# A nanobody against a PTS subunit IIA

The target was subunit IIA of a bacterial lactose/cellobiose phosphotransferase system (PTS), which imports and phosphorylates sugars.

Target sequence: MSEELQEALEEISMLIIANSGAARSAAFEALQAAKKKDFAQADQLMESAEKSLQTAHEAHRKLLQMDAKGQVDSVSILLCHAQDHLMGSALAGDLIKEMILLYKEK

Starting nanobody: QVQLQESGGGLVQAGGSLRLSCAASGSDDVILIMGWYRQAPGKQRELVAAISIARRARYANSVKGRFTISRDNAANTVYLQMNSLKPEDTAVYYCNVRVPGPDKSLVDYWGQGTQVTVSS

The two are predicted to dock like this:
């Protein structure tokens, strides 16, 4: 695999990590806003989290597309790390969304 | 496979500005790198600017601070904002995209070129 392709895969992995982190941070901020009964801010922050997560998923889909075409040799530790961030942030977002609903019921 | 549609070239006075754009279509391959090259008569084609899928840009020294490259990943479109144009920027400007190839290297696709002429 060429050095240029390796660099591109690393860049895509870093894009996933950055957007997954942004999504998780925004989701936790939304939860804090919900605890203070500021549900307008909580909803706004969750929208931001969802947009960041969408960007991370789109980047991940590009890696899957390249792999399906045989354009990727192996899974690097960096790629594994990026997928862990994505899946962890997606789960955190789903759980926080439910927690916010619980705060809204009180 | 990849088709490139360039626009935005033309004639401009020194000190003026132009914005080039190039849209890529006709393939479902991931476009990893998009860029602009230029070729003046009797000279070799040279890199002007390139931008990665993560929007990391690099520039030829001769255009740093005057040109800005950007890309819209959803539209598979790359742009070159050219400010403070000089007569030495006169050239045919070619859009370039790079995609993964079957041998796990990058494959280049080129546009037909758009003329930029800067008069003194």
């Amino acid at each position: 695999m060429s050095e240029e392709l390796q660099e591109a895969l690393e860049e895509i992995s870093m894009l996933i990590i950055a957007n997954s982190g942004a999504a998780r941070s925004a989701a936790f901020e939304a939860l804090q806003a919900a605890k203070k009964k500021d549900f307008a801010q909580a909803d706004q922050l969750m929208e931001s989290a969802e947009k960041s997560l969408q960007t991370a998923h789109e980047a991940h889909r590009k890696l899957l597309q390249m792999d399906a075409k045989g354009q990727v040799d192996s899974v690097s530790i960096l790629l594994c790390h990026a997928q862990d961030h994505l899946m962890g942030s997606a789960l955190a977002g789903d759980l926080i969304k439910e927690m916010i609903l619980l705060y809204k019921e009180k | 496979q990849v088709q490139l549609q360039e626009s935005g070239g033309g004639l401009v006075q020194a000190g003026g500005s132009l914005r080039l754009s190039c849209a890529a279509s006709g393939s479902d391959d991931v476009i990893l790198i998009m860029g602009w090259y230029r070729q003046a008569p009797g000279k070799q084609r040279e890199l002007v600017a390139a931008i990665s899928i993560a929007r990391r840009a690099r520039y030829a020294n001769s255009v740093k601070g005057r040109f800005t490259i950007s890309r819209d990943n959803a539209a598979n479109t790359v742009y070159l904002q050219m400010n403070s144009l000089k007569p030495e920027d006169t050239a045919v400007y070619y859009c370039n995209v790079r995609v993964p190839g079957p041998d796990k290297s990058l494959v280049d696709y080129w546009g037909q070129g758009t003329q930029v002429t800067v008069s003194s």

The site comprised the target's N-terminus, helical stretches spanning E4–L15 and K62–K69, and the G70–D73 loop. Numbering is sequential along each chain, not by an antibody scheme.

Every structure, and every gain, loss or tie in binding, was a computational estimate rather than a measurement. Each step mutated the best nanobody so far, called the parent.

## L32 and the charged rim

With D28→S, L32→F and R98→G, the nanobody was predicted to hold the target far more loosely than the parent did. In the parent, L32 lay against target A8 and M66, while D28 and R98 formed salt bridges with target K69 and E4. The variant had no reliable pose; lost charges or the bulkier ring could have been responsible.

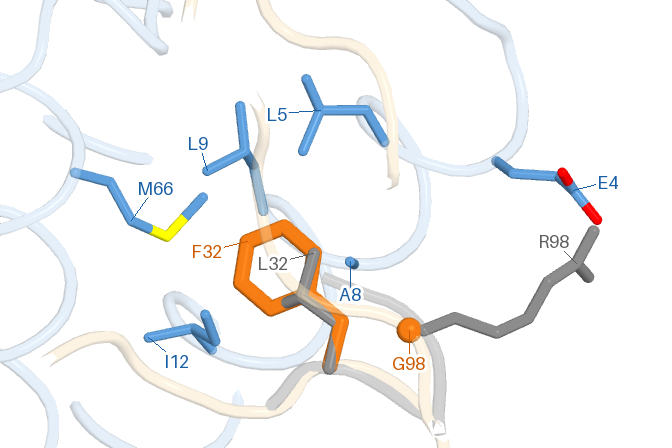
L32→F and R98→G overlaid on the parent's pose near target E4, A8 and M66, with old side chains gray, new ones orange and target residues blue. These views use one predicted model apiece and draw its polar contacts as dashes; the text goes by what most predictions agree on, which may be fewer bonds.

For R55→G, A57→T and L106→M, predicted binding was essentially flat, and the parent stayed. Positions 55 and 57 made no lasting contact before or after. Methionine, flexible and hydrophobic, covered target E4 and L5 as leucine had.

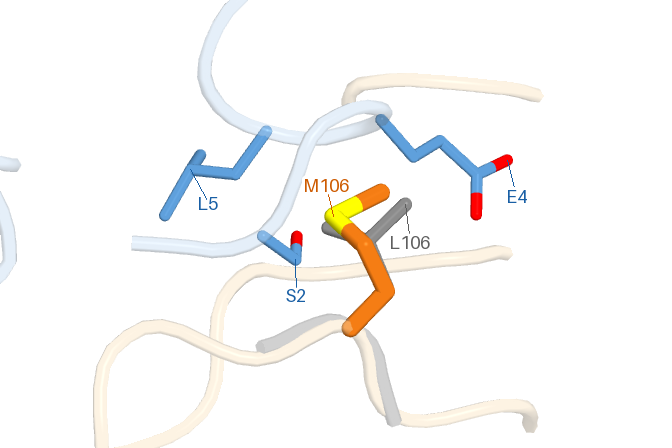
L106→M beside target S2, E4 and L5.

The computed affinity of the L32→V, K104→V variant came out far behind, with no dependable pose. The parent's K104, in CDR3, touched target M1 and Q71, paired with D73 and made a backbone hydrogen bond to S2. Valine could not supply that charge or reach, and it also shortened the side chain at 32.

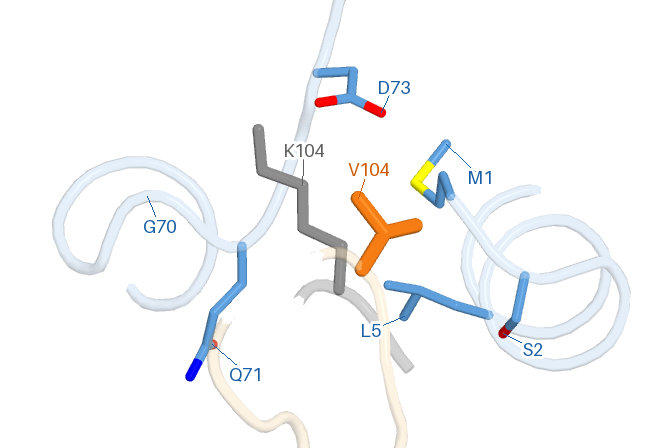
K104→V overlaid on the parent's pose near target M1, S2, Q71 and D73.

The D28→N, L32→W, K104→R variant was also modelled as a much weaker binder and could not be placed confidently. Arginine preserved the charge at 104, but asparagine removed the one facing target K69, and tryptophan may have crowded target A8 and M66.

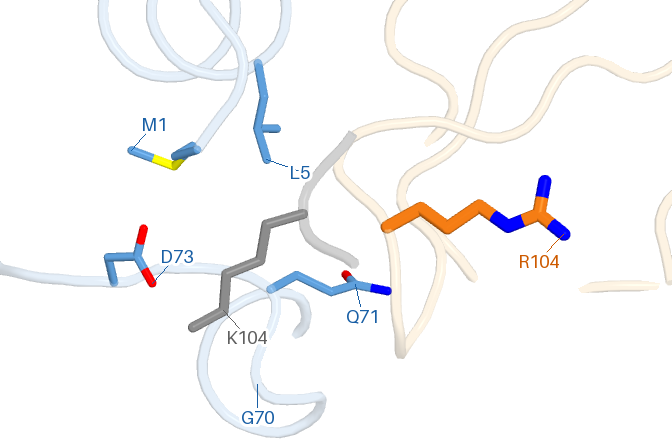
K104→R overlaid on the parent's pose near target Q71 and D73.

## The flanks of the site

With R56→K and L106→I, the nanobody held the target less firmly in the prediction. K56 only grazed target E11, where arginine had made a salt bridge, and I106 kept target E4 but lost L5. Nanobody L32 traded target M66 for L5, V30 lost target Q65, and K104 exchanged its hydrogen bond to target S2 for one to G70, suggesting a shifted fit.

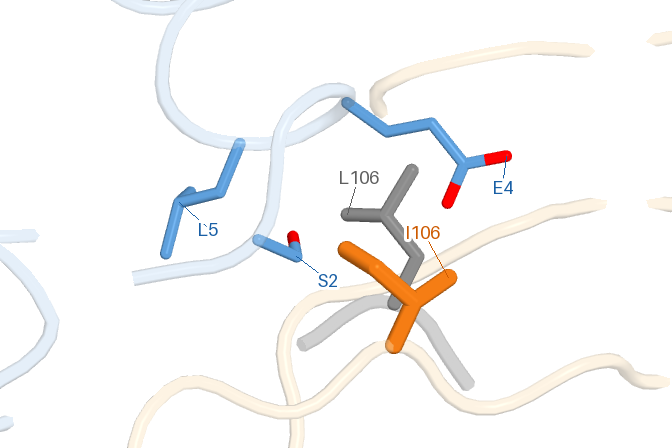
L106→I beside target S2, E4 and L5.

Between the parent and the D29→F, S52→I variant, the better predicted binder was the parent, by far. The mutations replaced a salt bridge to target K69 and a hydrogen bond to target E11 with nonpolar groups capable of neither. No credible pose emerged.

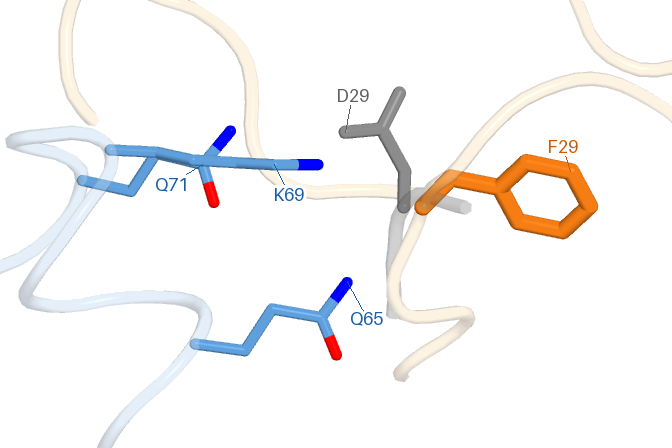
D29→F near target Q65, K69 and Q71.

After L32→F and R98→P, the expected grip was much looser, and the pose again uncertain. As in the first step, a ring replaced the leucine facing target A8 and M66 while the bridge to target E4 was removed. Restoring D28 thus brought no rescue, though proline added a backbone constraint of its own.

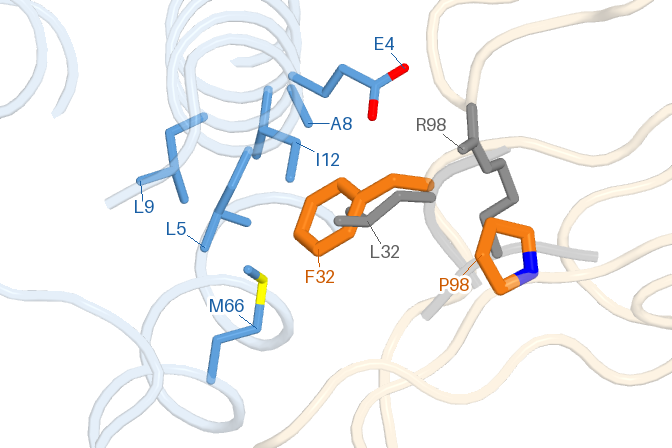
L32→F and R98→P overlaid on the parent's pose near target E4, A8 and M66.

For V30→A and R56→K, computed binding was about level, so the parent remained. Valine had rested on target K62, Q65 and M66; alanine merely brushed K62 and M66. K56 again scarcely reached target E11, while K104 gained target V72. Neither V30's bulk nor R56's bridge seemed essential, casting suspicion on L106→I for the earlier decline.

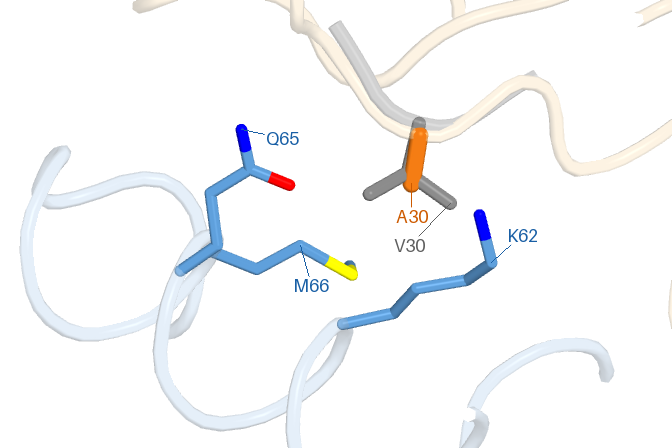
V30→A beside target K62, Q65 and M66.

## The helix bearing E4 and E11

The predicted affinity of the R56→Y, R98→K variant came out ahead, making it the new parent. Y56 lay against target E11 in place of a salt bridge, while K98 kept the bridge to target E4 and also packed against it. Nanobody I33 gained target E4, and K104 gained target V72. Glutamate has a nonpolar stem, and covering it may have helped, although neither mutation was tested alone.

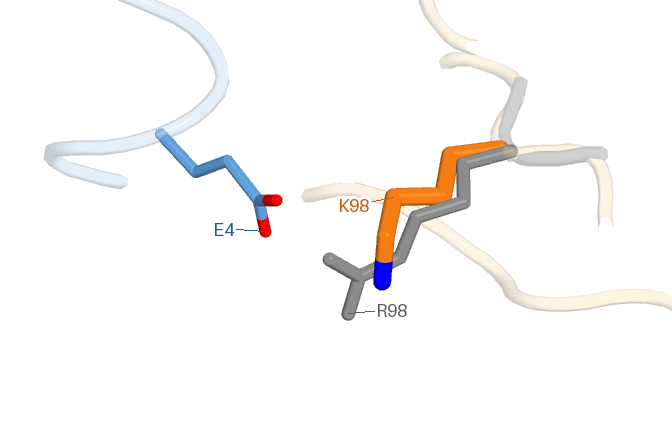
R98→K beside target E4.

The I33→F, I53→V, Y56→F variant was computed to be a stronger binder still and was carried forward. F33 extended the contact from target E4 to A8, F56 covered target M14 as well as E11, and V53 retained target I12 and K62. Nanobody A54 gained target I12 and R58 bridged to target E7 and E11, though K104 lost target M1. Broader coverage of the helix plausibly explained the combined gain.

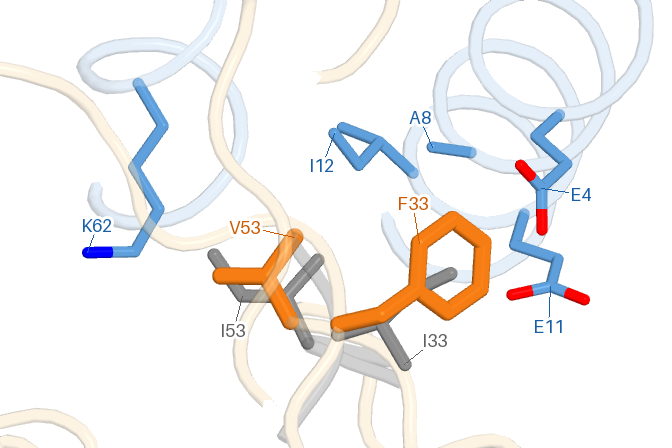
I53→V and I33→F among target E4, A8, E11, I12 and K62.

With R58→H, K104→H and S105→L, the nanobody was expected to hold on far less firmly and had no trustworthy pose. Histidine, shorter and mostly uncharged, was a poor substitute for R58's pairing with target E7 and E11, or for K104's reach to target Q71 and D73. S105 had only skimmed target S2.

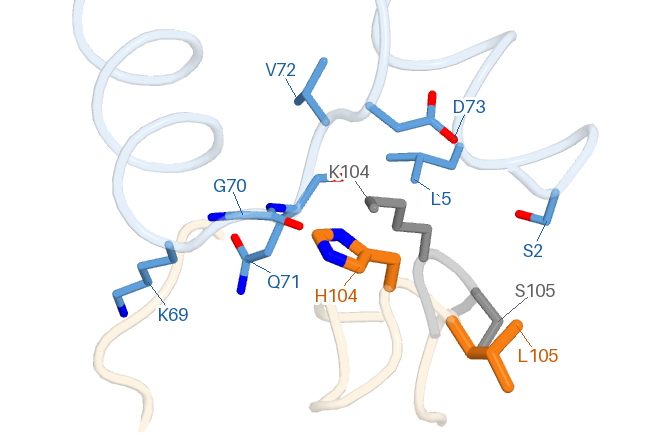
K104→H and S105→L overlaid on the parent's pose near target S2, Q71 and D73.

Of the parent and the S52→T, A54→V variant, the prediction strongly favored the parent. Threonine kept a hydroxyl but lost the hydrogen bond to target E11. V54 retained target I12 and L15 but not E11, and F56 lost target E11 and M14, although K104 regained target M1. The added branches probably left CDR2 unable to sit close to the helix.

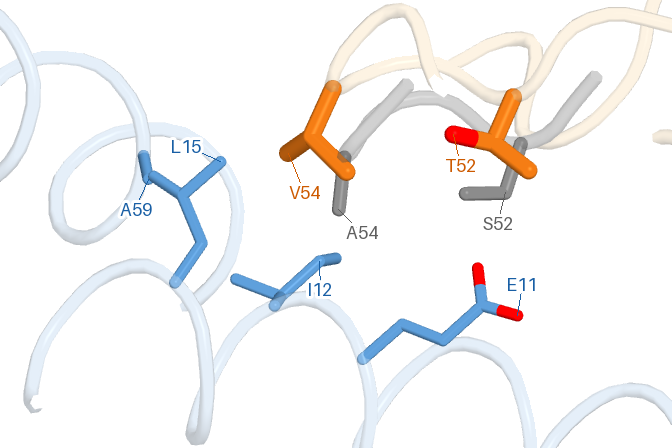
A54→V and S52→T beside target E11, I12 and L15.

## The central patch and its surroundings

After D29→T and L32→M, the modelled hold was far looser. T29 kept a hydrogen bond to target Q71 but lost the salt bridge to K69. M32 added target L5 and I12 to A8 and M66, so wider contact did not guarantee a gain. Either the lost charge or methionine's fit could have been the cost.

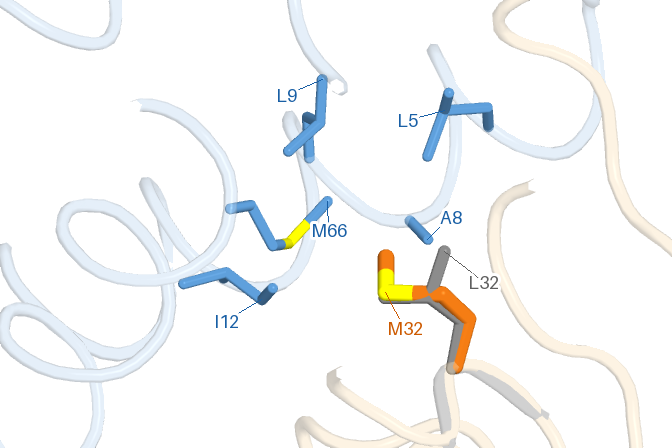
L32→M among target L5, A8, I12 and M66.

For L32→F, S52→M and F56→H, predicted binding was sharply down, with no convincing pose. The mutations enlarged the residue facing target A8 and M66, removed the hydroxyl bonded to target E11, and made the ring over target M14 more polar. Their effects could not be separated.

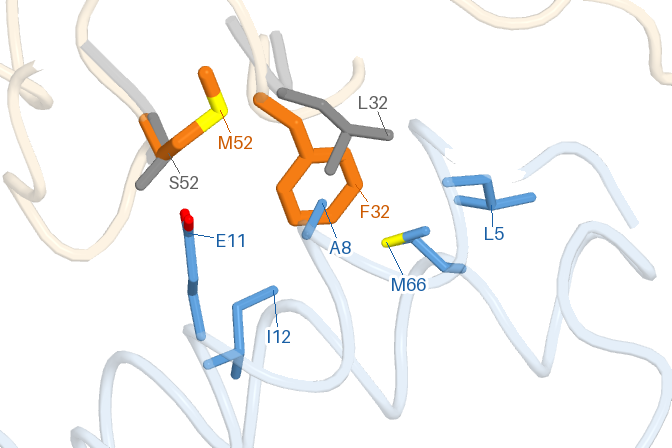
L32→F and S52→M overlaid on the parent's pose near target A8, E11 and M66.

The computed affinity of the R55→M, D108→S variant exceeded the parent's, and both mutations were kept. Neither position, in CDR2 and CDR3 respectively, touched the target consistently before or after, so the contacts did not explain the gain.

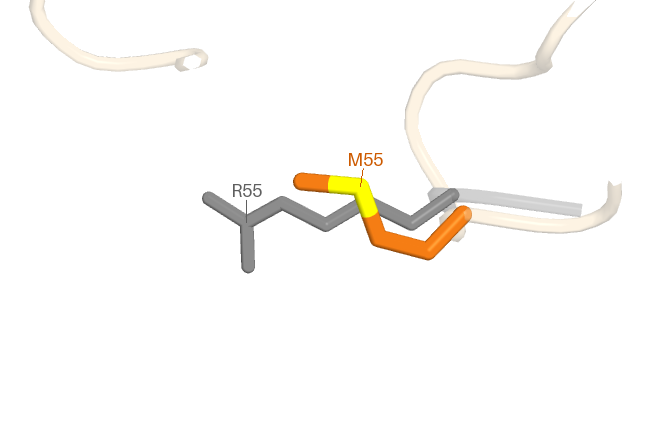
R55→M, with no target residue close enough to be drawn.

The S52→A, L106→I variant was predicted to be a much weaker binder. I106 retained target E4 and L5 this time, and V30 regained target Q65, but A52 could not hydrogen-bond to target E11. The missing hydroxyl was a likely cause, although isoleucine at 106 had accompanied a decline before.

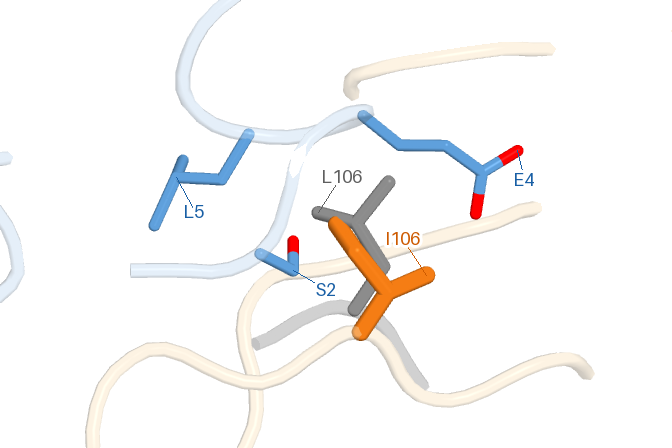
L106→I beside target S2, E4 and L5.

With F33→R and A54→L, the nanobody held the target far less firmly in the model. R33 bridged to target E11 instead of covering E4 and A8, while L54 exchanged target E11 for A59, keeping I12 and L15. Nanobody D28 regained its bridge to target K69, but L32 lost target A8, V53 lost target I12, and S52 lost its hydrogen bond. The new charge pairs apparently could not offset the disturbed packing.

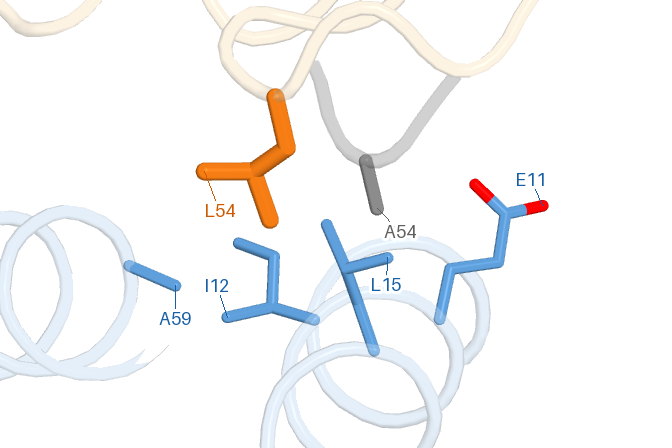
A54→L among target E11, I12, L15 and A59.

## What the target wants

The best design carried I33→F, I53→V, R55→M, R56→F, R98→K and D108→S. It had a confidently modelled interface and was predicted to bind far better than the starting nanobody.

Final nanobody: QVQLQESGGGLVQAGGSLRLSCAASGSDDVILFMGWYRQAPGKQRELVAAISVAMFARYANSVKGRFTISRDNAANTVYLQMNSLKPEDTAVYYCNVKVPGPDKSLVSYWGQGTQVTVSS

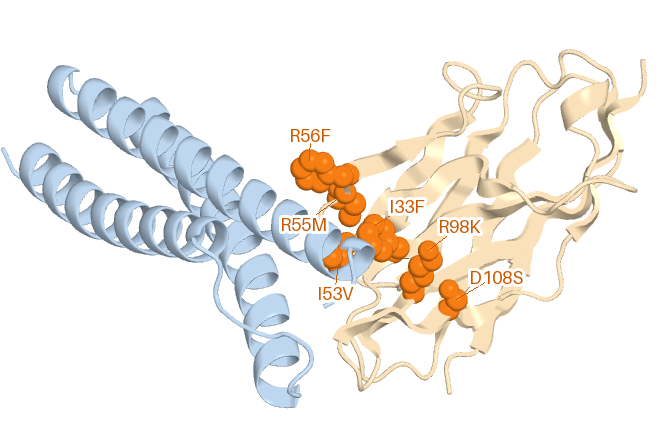
The final complex, with the target pale blue, the nanobody pale orange and side chains that differ from the start as orange spheres.

Because mutations came in groups, preferences at single positions remained inferences. The predictions favored a hydrophobic center: nanobody L32 against target A8 and M66, V53 against target I12, and phenylalanines at 33 and 56 along the helix from target E4 to M14. Leucine or methionine at 106 suited target E4 and L5. CDR2 did best with small residues close to the helix, namely S52 bonded to target E11 and A54 against target I12 and L15.

Around this center, the predictions favored complementary charges: nanobody D29 for target K69, R58 for E7 and E11, K98 for E4, and K104 for D73. Nanobody positions 30, 55 and 57 appeared more tolerant. The changes to avoid, on this evidence, were replacing L32 or S52, enlarging A54, putting isoleucine at 106, and removing those rim charges.